Researcher: This site on a phage head-tail attachment protein mixes oily side chains with charged ones, so a binder has to cover the former without stranding the latter away from water. Our starting point is an 89-residue minibinder.

Target: MSFLDDIPDLIADALGDDFLDAVLTRETVGAPDPATPWEPGAVTTTSYPCKAINDEWASSYLAGGLVNAGDCKVLVLASTLIVEPAPGDRITVRDETFTVVPEGRGQPAVSTDPAKATWTLRASR

Starting binder: QRRRERYERYLEYRRAFAEYIKRARDEGEDELADVLEAAFDVVAEIVRDGDPRALARLDPDSDVGLYARLFARNPRVFELLARKFLEQQ

In silico complex, binder last:
Amino acid sequence: MSFLDDIPDLIADALGDDFLDAVLTRETVGAPDPATPWEPGAVTTTSYPCKAINDEWASSYLAGGLVNAGDCKVLVLASTLIVEPAPGDRITVRDETFTVVPEGRGQPAVSTDPAKATWTLRASR
Amino acid sequence: QRRRERYERYLEYRRAFAEYIKRARDEGEDELADVLEAAFDVVAEIVRDGDPRALARLDPDSDVGLYARLFARNPRVFELLARKFLEQQ
């Protein structure tokens, strides 16, 4: 392991109190009951606390079609979140809940930085 | 005067941080090293001049813009990184 692998933790240690308490919520669907295979399986919801802050995309991104109107940018301190975010996850910040958008054209739904210290989420209300 | 004292502290962190950047380049992490160096230079300029306009010139969605804003929120990130490097020597 490179000494550079410490950067995410150091950034979270230094900045954690400057970010907001947030919760990432993920729904998963289990296998159908063999006795009733035509019914969908049970839905399990898991919540993951983290540190995040929401922000706005630059207006040039909207004009260029890189994001949709109403899309928000959510920045997450990566070492405060024990799972990798994915499209369809929900994240609640400052009593507002956003859904990570499906993958598609434009900005990725989930991206990271060169030190892997953050996740940047493209999300919608 | 308080601005001068903050700037002098940044210069001390700059020297320690430069060794960190050099280590990143030696390990082949050139992109990371470039981003960290550029972001530090922007924040140092802001601290030296007391003028936050340097942040406004950066693309907020670029890696440099991201790191400059992170560093500007709490300059102790540089101190922690420098201290960690010195402790591992």

Modeller: All structures and binding outcomes here come from prediction, not measurement. Each variant is built on the incumbent, the best design so far, and compared with it. Mutated residues always belong to the binder, and the partners they touch to the target.

Researcher: Take aspartate in place of Glu27, histidine in place of Tyr67 and phenylalanine in place of Leu81. Glu27 hydrogen-bonds to target Ser2 and touches Phe3, Tyr67 lies against Ile11 and hydrogen-bonds to Asp113, and Leu81 meets Ile7 and Leu10. What happens to engagement?

Modeller: It is probably far weaker. No reliable bound arrangement emerges. Shortening the acid and reshaping both larger side chains may spoil the fit, but their effects can't be separated.

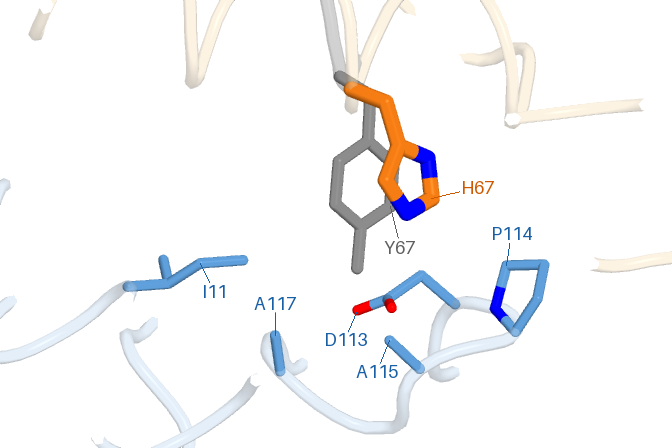
Histidine in place of Tyr67, overlaid on the incumbent's pose near target Ile11 and Asp113, with the old side chain gray, the new one orange and target residues blue. Throughout, dashed lines are the polar contacts of just the one model drawn; a bond that most other predictions lack is treated as absent in the text.

Researcher: Is glutamate in place of Pro60, with arginine in place of Lys84 and phenylalanine in place of Gln88, likely to be harmful? Pro60 grazes target Lys73, Lys84 touches Leu10 and salt-bridges to Asp6, and Gln88 touches Phe3 and hydrogen-bonds to Asp6.

Modeller: No, likely neutral, so the incumbent stays. Glu60 only skims the target. Arg84 keeps the bridge and reaches Phe3, while Phe88 touches Phe3 but gives up the hydrogen bond. Gains and losses may cancel.

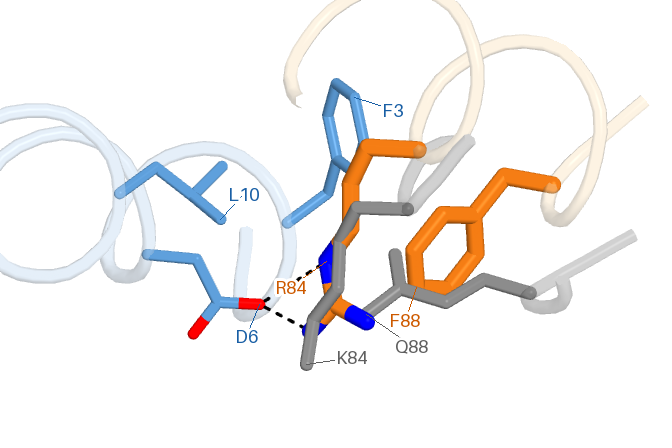
Arginine in place of Lys84 and phenylalanine in place of Gln88, beside target Phe3, Asp6 and Leu10.

Researcher: Leu66 rests on target Leu75. Does serine in place of Leu66 hurt, together with leucine in place of Tyr67 and, again, phenylalanine in place of Leu81?

Modeller: Yes, predicted binding suffers badly, and the binder has no dependable placement. Serine offers little nonpolar surface, and leucine cannot hydrogen-bond to target Asp113. Phe81 could also contribute.

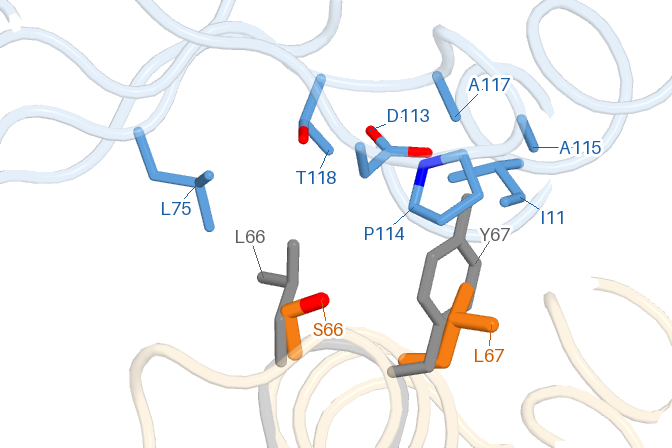
Serine in place of Leu66 and leucine in place of Tyr67, overlaid on the incumbent's pose near target Ile11, Leu75 and Asp113.

Researcher: Consider arginine in place of Leu70, glycine in place of Asn74 and phenylalanine in place of Leu80. Leu70 covers target Leu15 and Phe19, Asn74 hydrogen-bonds to the Ala14 backbone, and Leu80 touches Ala14. Stronger or weaker?

Modeller: Much weaker in the prediction, with the docking left uncertain. Arginine would bring charge into an oily patch, and glycine has no side chain to hydrogen-bond with; either could be costly.

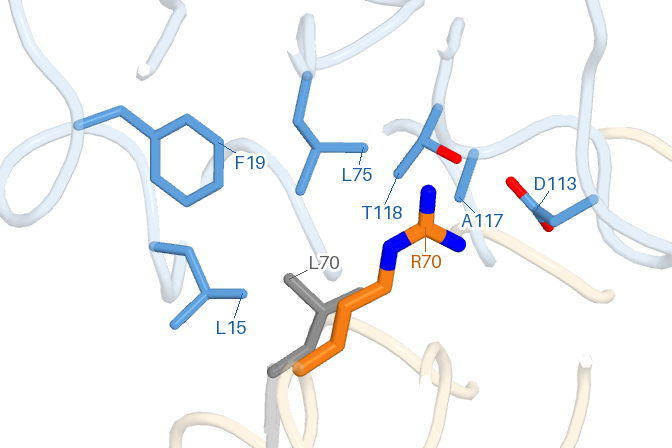
Arginine in place of Leu70, overlaid on the incumbent's pose near target Leu15, Phe19 and Leu75.

Researcher: Predict the consequence of glutamine in place of Tyr20, isoleucine in place of Ala24 and tryptophan in place of Leu70. Tyr20 spans target Phe3, Leu4 and Ile7, Ala24 touches Leu4, and Leu70 sits on Leu15 and Phe19.

Modeller: Probably far weaker engagement, without a convincing complex. Glutamine removes an aromatic face from nonpolar partners, and tryptophan may be too bulky for leucine's space.

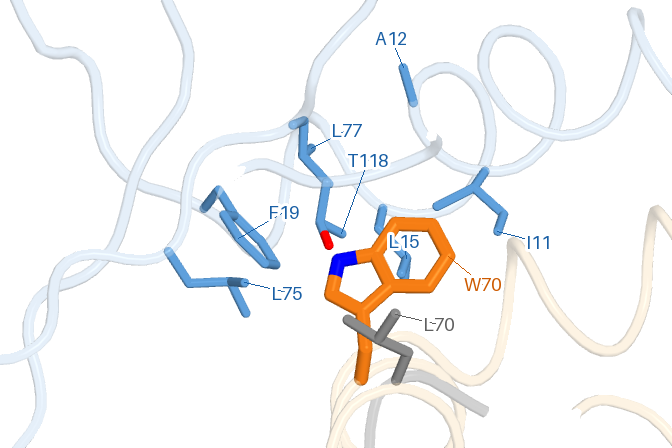
Tryptophan in place of Leu70, overlaid on the incumbent's pose near target Ile11, Leu15 and Phe19.

Researcher: Arg73 of the binder only brushes target Leu15, Asp18, Phe19 and Ile53. Is methionine in place of Arg73 likely to be harmful?

Modeller: No, likely beneficial, and this becomes the incumbent. Met73 settles onto Leu15 and Phe19, while binder Asn74 gains contact with Leu15 and a hydrogen bond to Asp18. A flexible, uncharged chain seems to suit that oily patch better, and here the mutation stands alone.

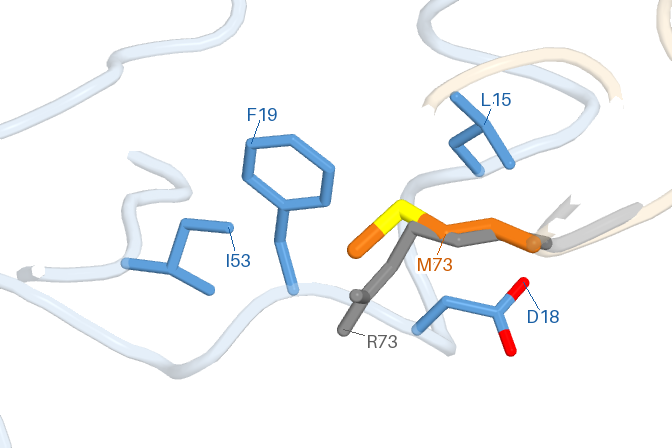
Methionine in place of Arg73, beside target Leu15, Asp18, Phe19 and Ile53.

Researcher: Does glutamine in place of that Met73 hurt, alongside arginine in place of Tyr10 and glutamate in place of Ala44? Neither Tyr10 nor Ala44 touches the target consistently.

Modeller: Yes, modelled binding falls sharply. None of the new residues holds a contact, and binder Asn74 loses its hydrogen bonds to Ala14 and Asp18. Polar glutamine is the natural suspect, though the other mutations might disturb the binder's fold.

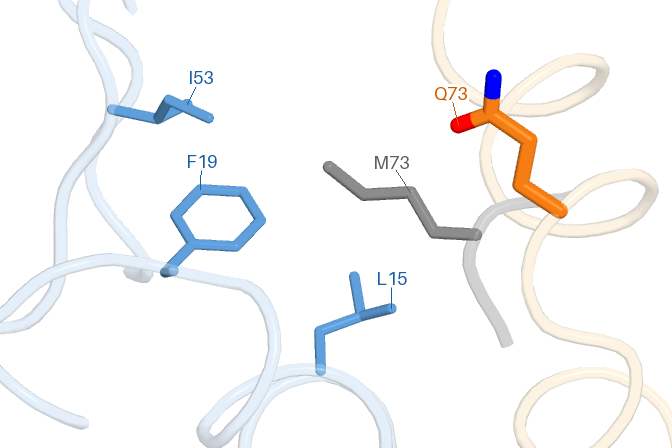
Glutamine in place of Met73, beside target Leu15, Phe19 and Ile53.

Researcher: Would glutamine in place of Glu29, methionine in place of Leu70 and histidine in place of Val77 make a stronger or weaker binder? Glu29 touches target Leu4, Leu70 covers Leu15 and Phe19, and Val77 meets Ala14 and Leu15.

Modeller: A far weaker one is expected. Gln29 keeps Leu4, Met70 trades Phe19 for Leu75 and Thr118, and His77 leaves Ala14 and hydrogen-bonds to Asp18. The binder shifts, separating its Tyr67 from Ile11 and its Asn74 from the Ala14 backbone. The new contacts apparently don't repay the lost fit.

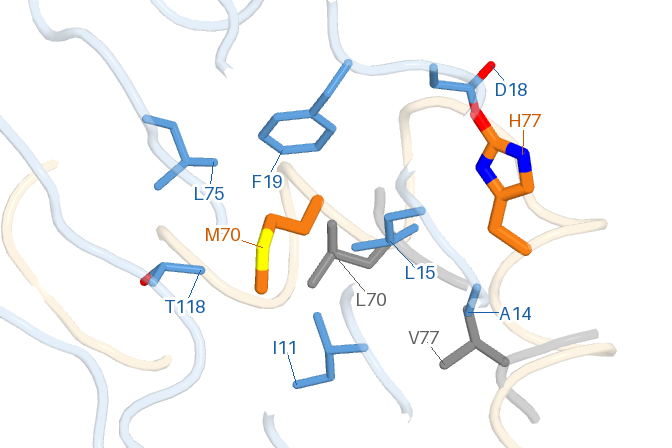
Methionine in place of Leu70 and histidine in place of Val77, near target Ala14, Leu15, Asp18 and Phe19.

Researcher: What follows from methionine in place of Glu27, threonine in place of Leu32 and valine in place of Leu81? Glu27 now just grazes target Phe3, Leu32 touches Leu4, Pro114 and Ala115, and Leu81 meets Ile7 and Leu10.

Modeller: Probably much weaker engagement. Met27 lies against Ser2 and Phe3, and Thr32 hydrogen-bonds to the Pro114 backbone, but Val81 loses Ile7 and scarcely reaches Leu10. Shortening both leucines plausibly loosens the packing.

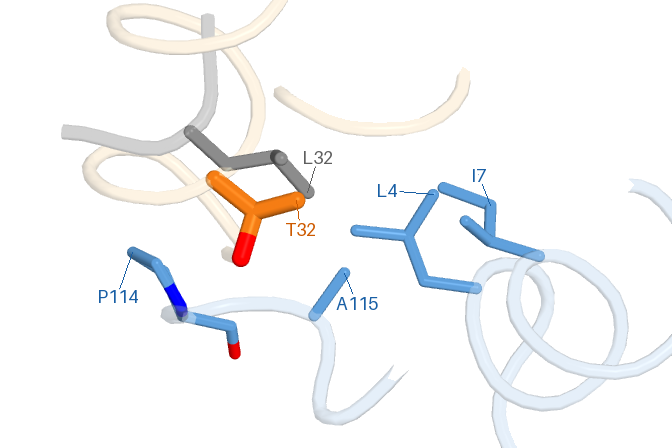
Threonine in place of Leu32, beside target Leu4, Ile7, Pro114 and Ala115.

Researcher: Is arginine in place of Lys84 likely to be harmful on its own? The lysine still touches target Leu10 and pairs with Asp6.

Modeller: No, likely neutral, and it isn't kept. Arg84 retains Leu10 but not the salt bridge, and binder Asn74 slips off Leu15. The contacts don't explain why this costs so little.

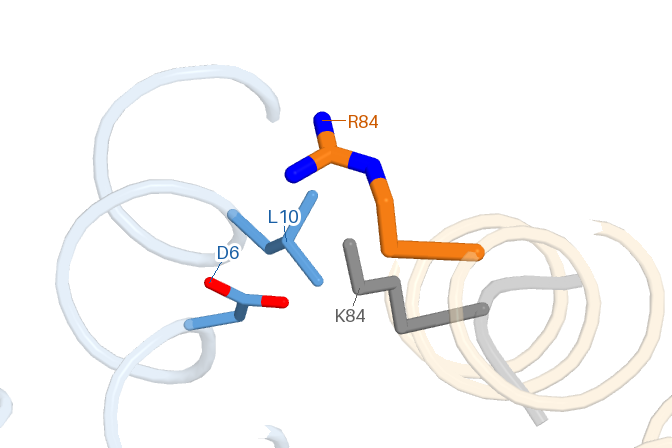
Arginine in place of Lys84, beside target Asp6 and Leu10.

Researcher: Do phenylalanine in place of Tyr20, phenylalanine in place of Leu36 and asparagine in place of Asp63 hurt? Tyr20 currently touches target Phe3 and Leu4, Leu36 has no stable partner, and Asp63 rests on Pro114.

Modeller: No, they are predicted to help, and all pass into the new incumbent. Phe20 adds Ile7, Phe36 reaches Ile7 and Ala115, and Asn63 stays on Pro114. Fuller nonpolar cover of Ile7 is a plausible reason, although no mutation is isolated.

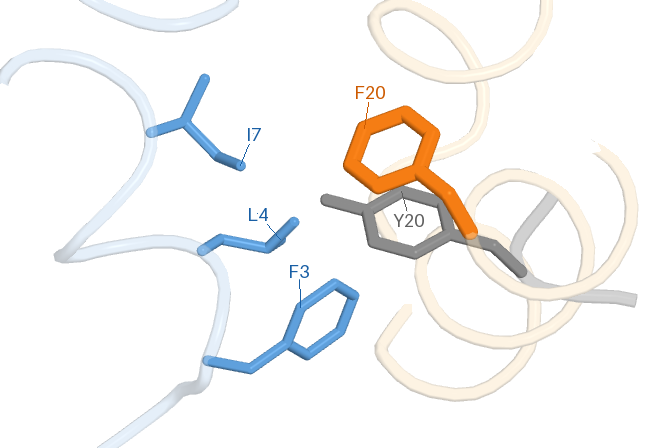
Phenylalanine in place of Tyr20, beside target Phe3, Leu4 and Ile7.

Researcher: Suppose we have valine in place of Arg23, serine in place of Glu29 and phenylalanine in place of Tyr67. Arg23 touches target Phe3, Glu29 touches Leu4, and Tyr67 meets Ile11 and hydrogen-bonds to Asp113. Stronger or weaker?

Modeller: Far weaker, as modelled, with no trustworthy binding position. Phenylalanine keeps the ring but lacks the hydroxyl for Asp113. Every replacement of Tyr67 so far fares badly, though always alongside other mutations.

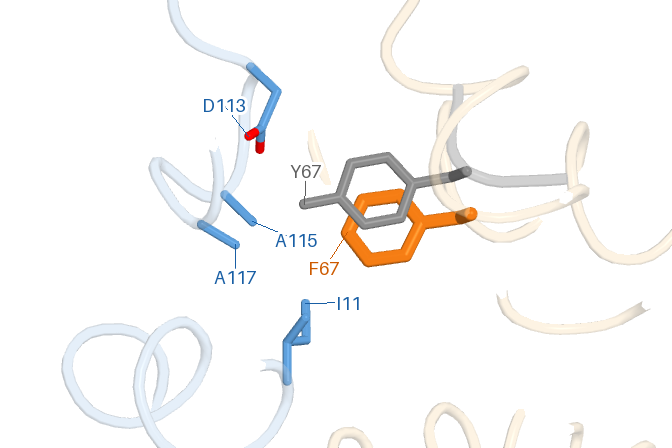
Phenylalanine in place of Tyr67, overlaid on the incumbent's pose near target Ile11 and Asp113.

Researcher: Predict the effect of isoleucine in place of Glu31, arginine in place of Leu32 and alanine in place of Met73. Glu31 touches target Pro114, Leu32 touches Pro114 and Ala115, and Met73 covers Leu15, Asp18 and Phe19.

Modeller: Engagement probably drops steeply, and the complex is poorly defined. Arginine would put charge against a nonpolar stretch of loop, while alanine is presumably too short to replace methionine's packing.

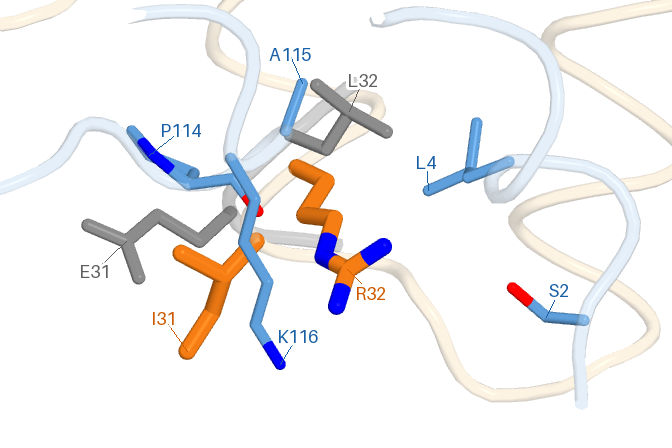
Isoleucine in place of Glu31 and arginine in place of Leu32, near target Leu4, Pro114 and Ala115.

Researcher: Are tyrosine in place of Asp59, asparagine in place of Lys84 and isoleucine in place of Phe85 likely to be harmful? Asp59 skims target Tyr61, Lys84 touches Leu10 and bridges to Asp6, and Phe85 lies on Phe3.

Modeller: Yes, likely harmful. Tyr59 and Ile85 find no lasting partner, Asn84 keeps only Leu10, and binder Tyr67 moves from Ile11 toward Pro114 and Ala115. Lost packing may matter as much as the bridge, which the lone arginine mutation sheds without evident cost.

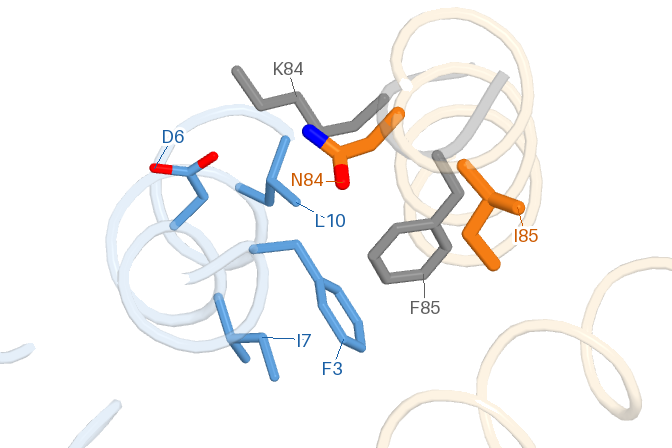
Asparagine in place of Lys84 and isoleucine in place of Phe85, near target Phe3, Asp6 and Leu10.

Researcher: Does lysine in place of Phe20 hurt, with arginine in place of Leu32 and valine in place of Leu66? Phe20 covers target Phe3, Leu4 and Ile7, Leu32 touches Pro114 and Ala115, and Leu66 meets Leu75.

Modeller: Yes, computed binding is much poorer, and no clear docking remains. Burying charges against nonpolar surfaces is probably expensive, and valine may fall short of Leu75.

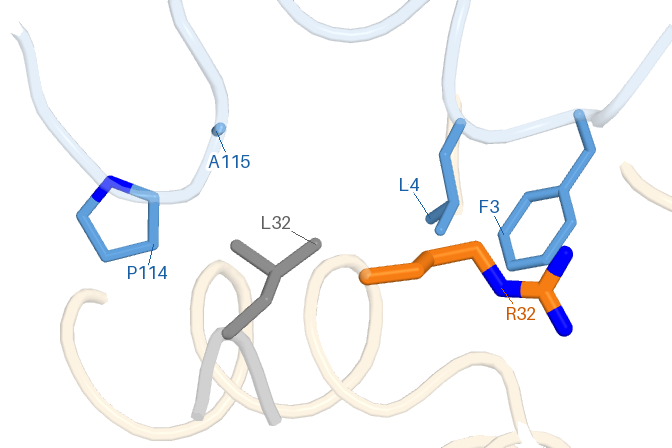
Arginine in place of Leu32, overlaid on the incumbent's pose near target Leu4, Pro114 and Ala115.

Researcher: Take valine in place of Ala24, arginine in place of Lys84 and serine in place of Gln88. Ala24 now grazes target Phe3 and Leu4, Lys84 touches Leu10 and pairs with Asp6, and Gln88 brushes Phe3 and Asp6. Stronger or weaker?

Modeller: Stronger by prediction, so all are kept. Val24 packs against Leu4, Ser88 meets Phe3, and Arg84 adds Phe3 while holding Leu10 and the bridge. Some contacts go, including binder Phe36's with Ala115. Arginine alone looks neutral, so the gain probably involves its companions.

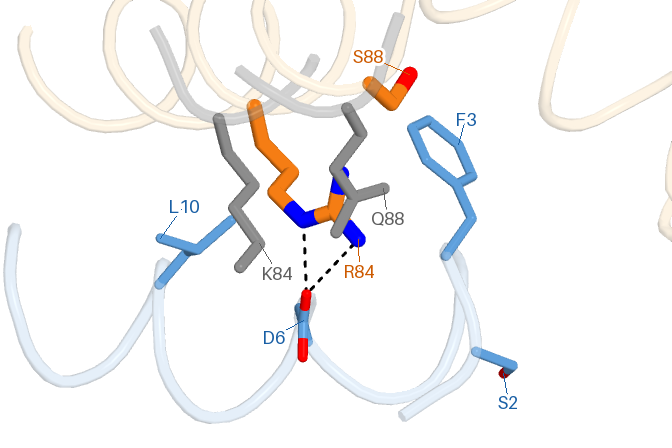
Arginine in place of Lys84 and serine in place of Gln88, near target Phe3, Asp6 and Leu10.

Researcher: Which design is best overall?

Modeller: This latest one, with a confidently modelled interface and far better predicted binding than the start: QRRRERYERYLEYRRAFAEFIKRVRDEGEDELADVFEAAFDVVAEIVRDGDPRALARLDPDSNVGLYARLFAMNPRVFELLARRFLESQ

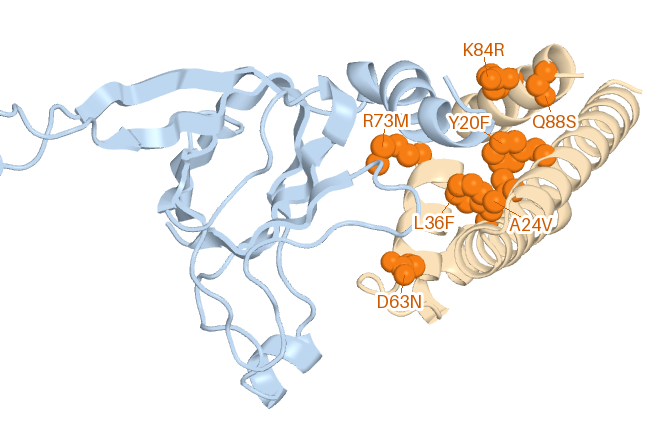
The final complex, with the target pale blue, the binder pale orange and side chains that differ from the start as orange spheres.

Researcher: So what does this target want from a binder?

Modeller: The predictions favor close nonpolar cover of its helical surface. Binder Phe20, Val24, Phe36, Leu81 and Phe85 surround target Phe3, Leu4, Ile7 and Leu10. Binder Leu70, Met73 and Val77 cover the patch around target Leu15 and Phe19, with methionine at 73 the only gain shown in isolation. Leucines at binder positions 32 and 66 meet the target's Pro114 loop and Leu75.

They also favor polar groups with matching partners: binder Tyr67 with target Asp113, Asn74 with Asp18 and the Ala14 backbone, and Arg84 with Asp6, though that bridge seems less essential.

They disfavor charge at binder positions 20, 32 and 70, a polar or tiny residue at 73, replacing Tyr67, and resizing the packed leucines. Those warnings mostly rest on combined mutations, so each is an inference.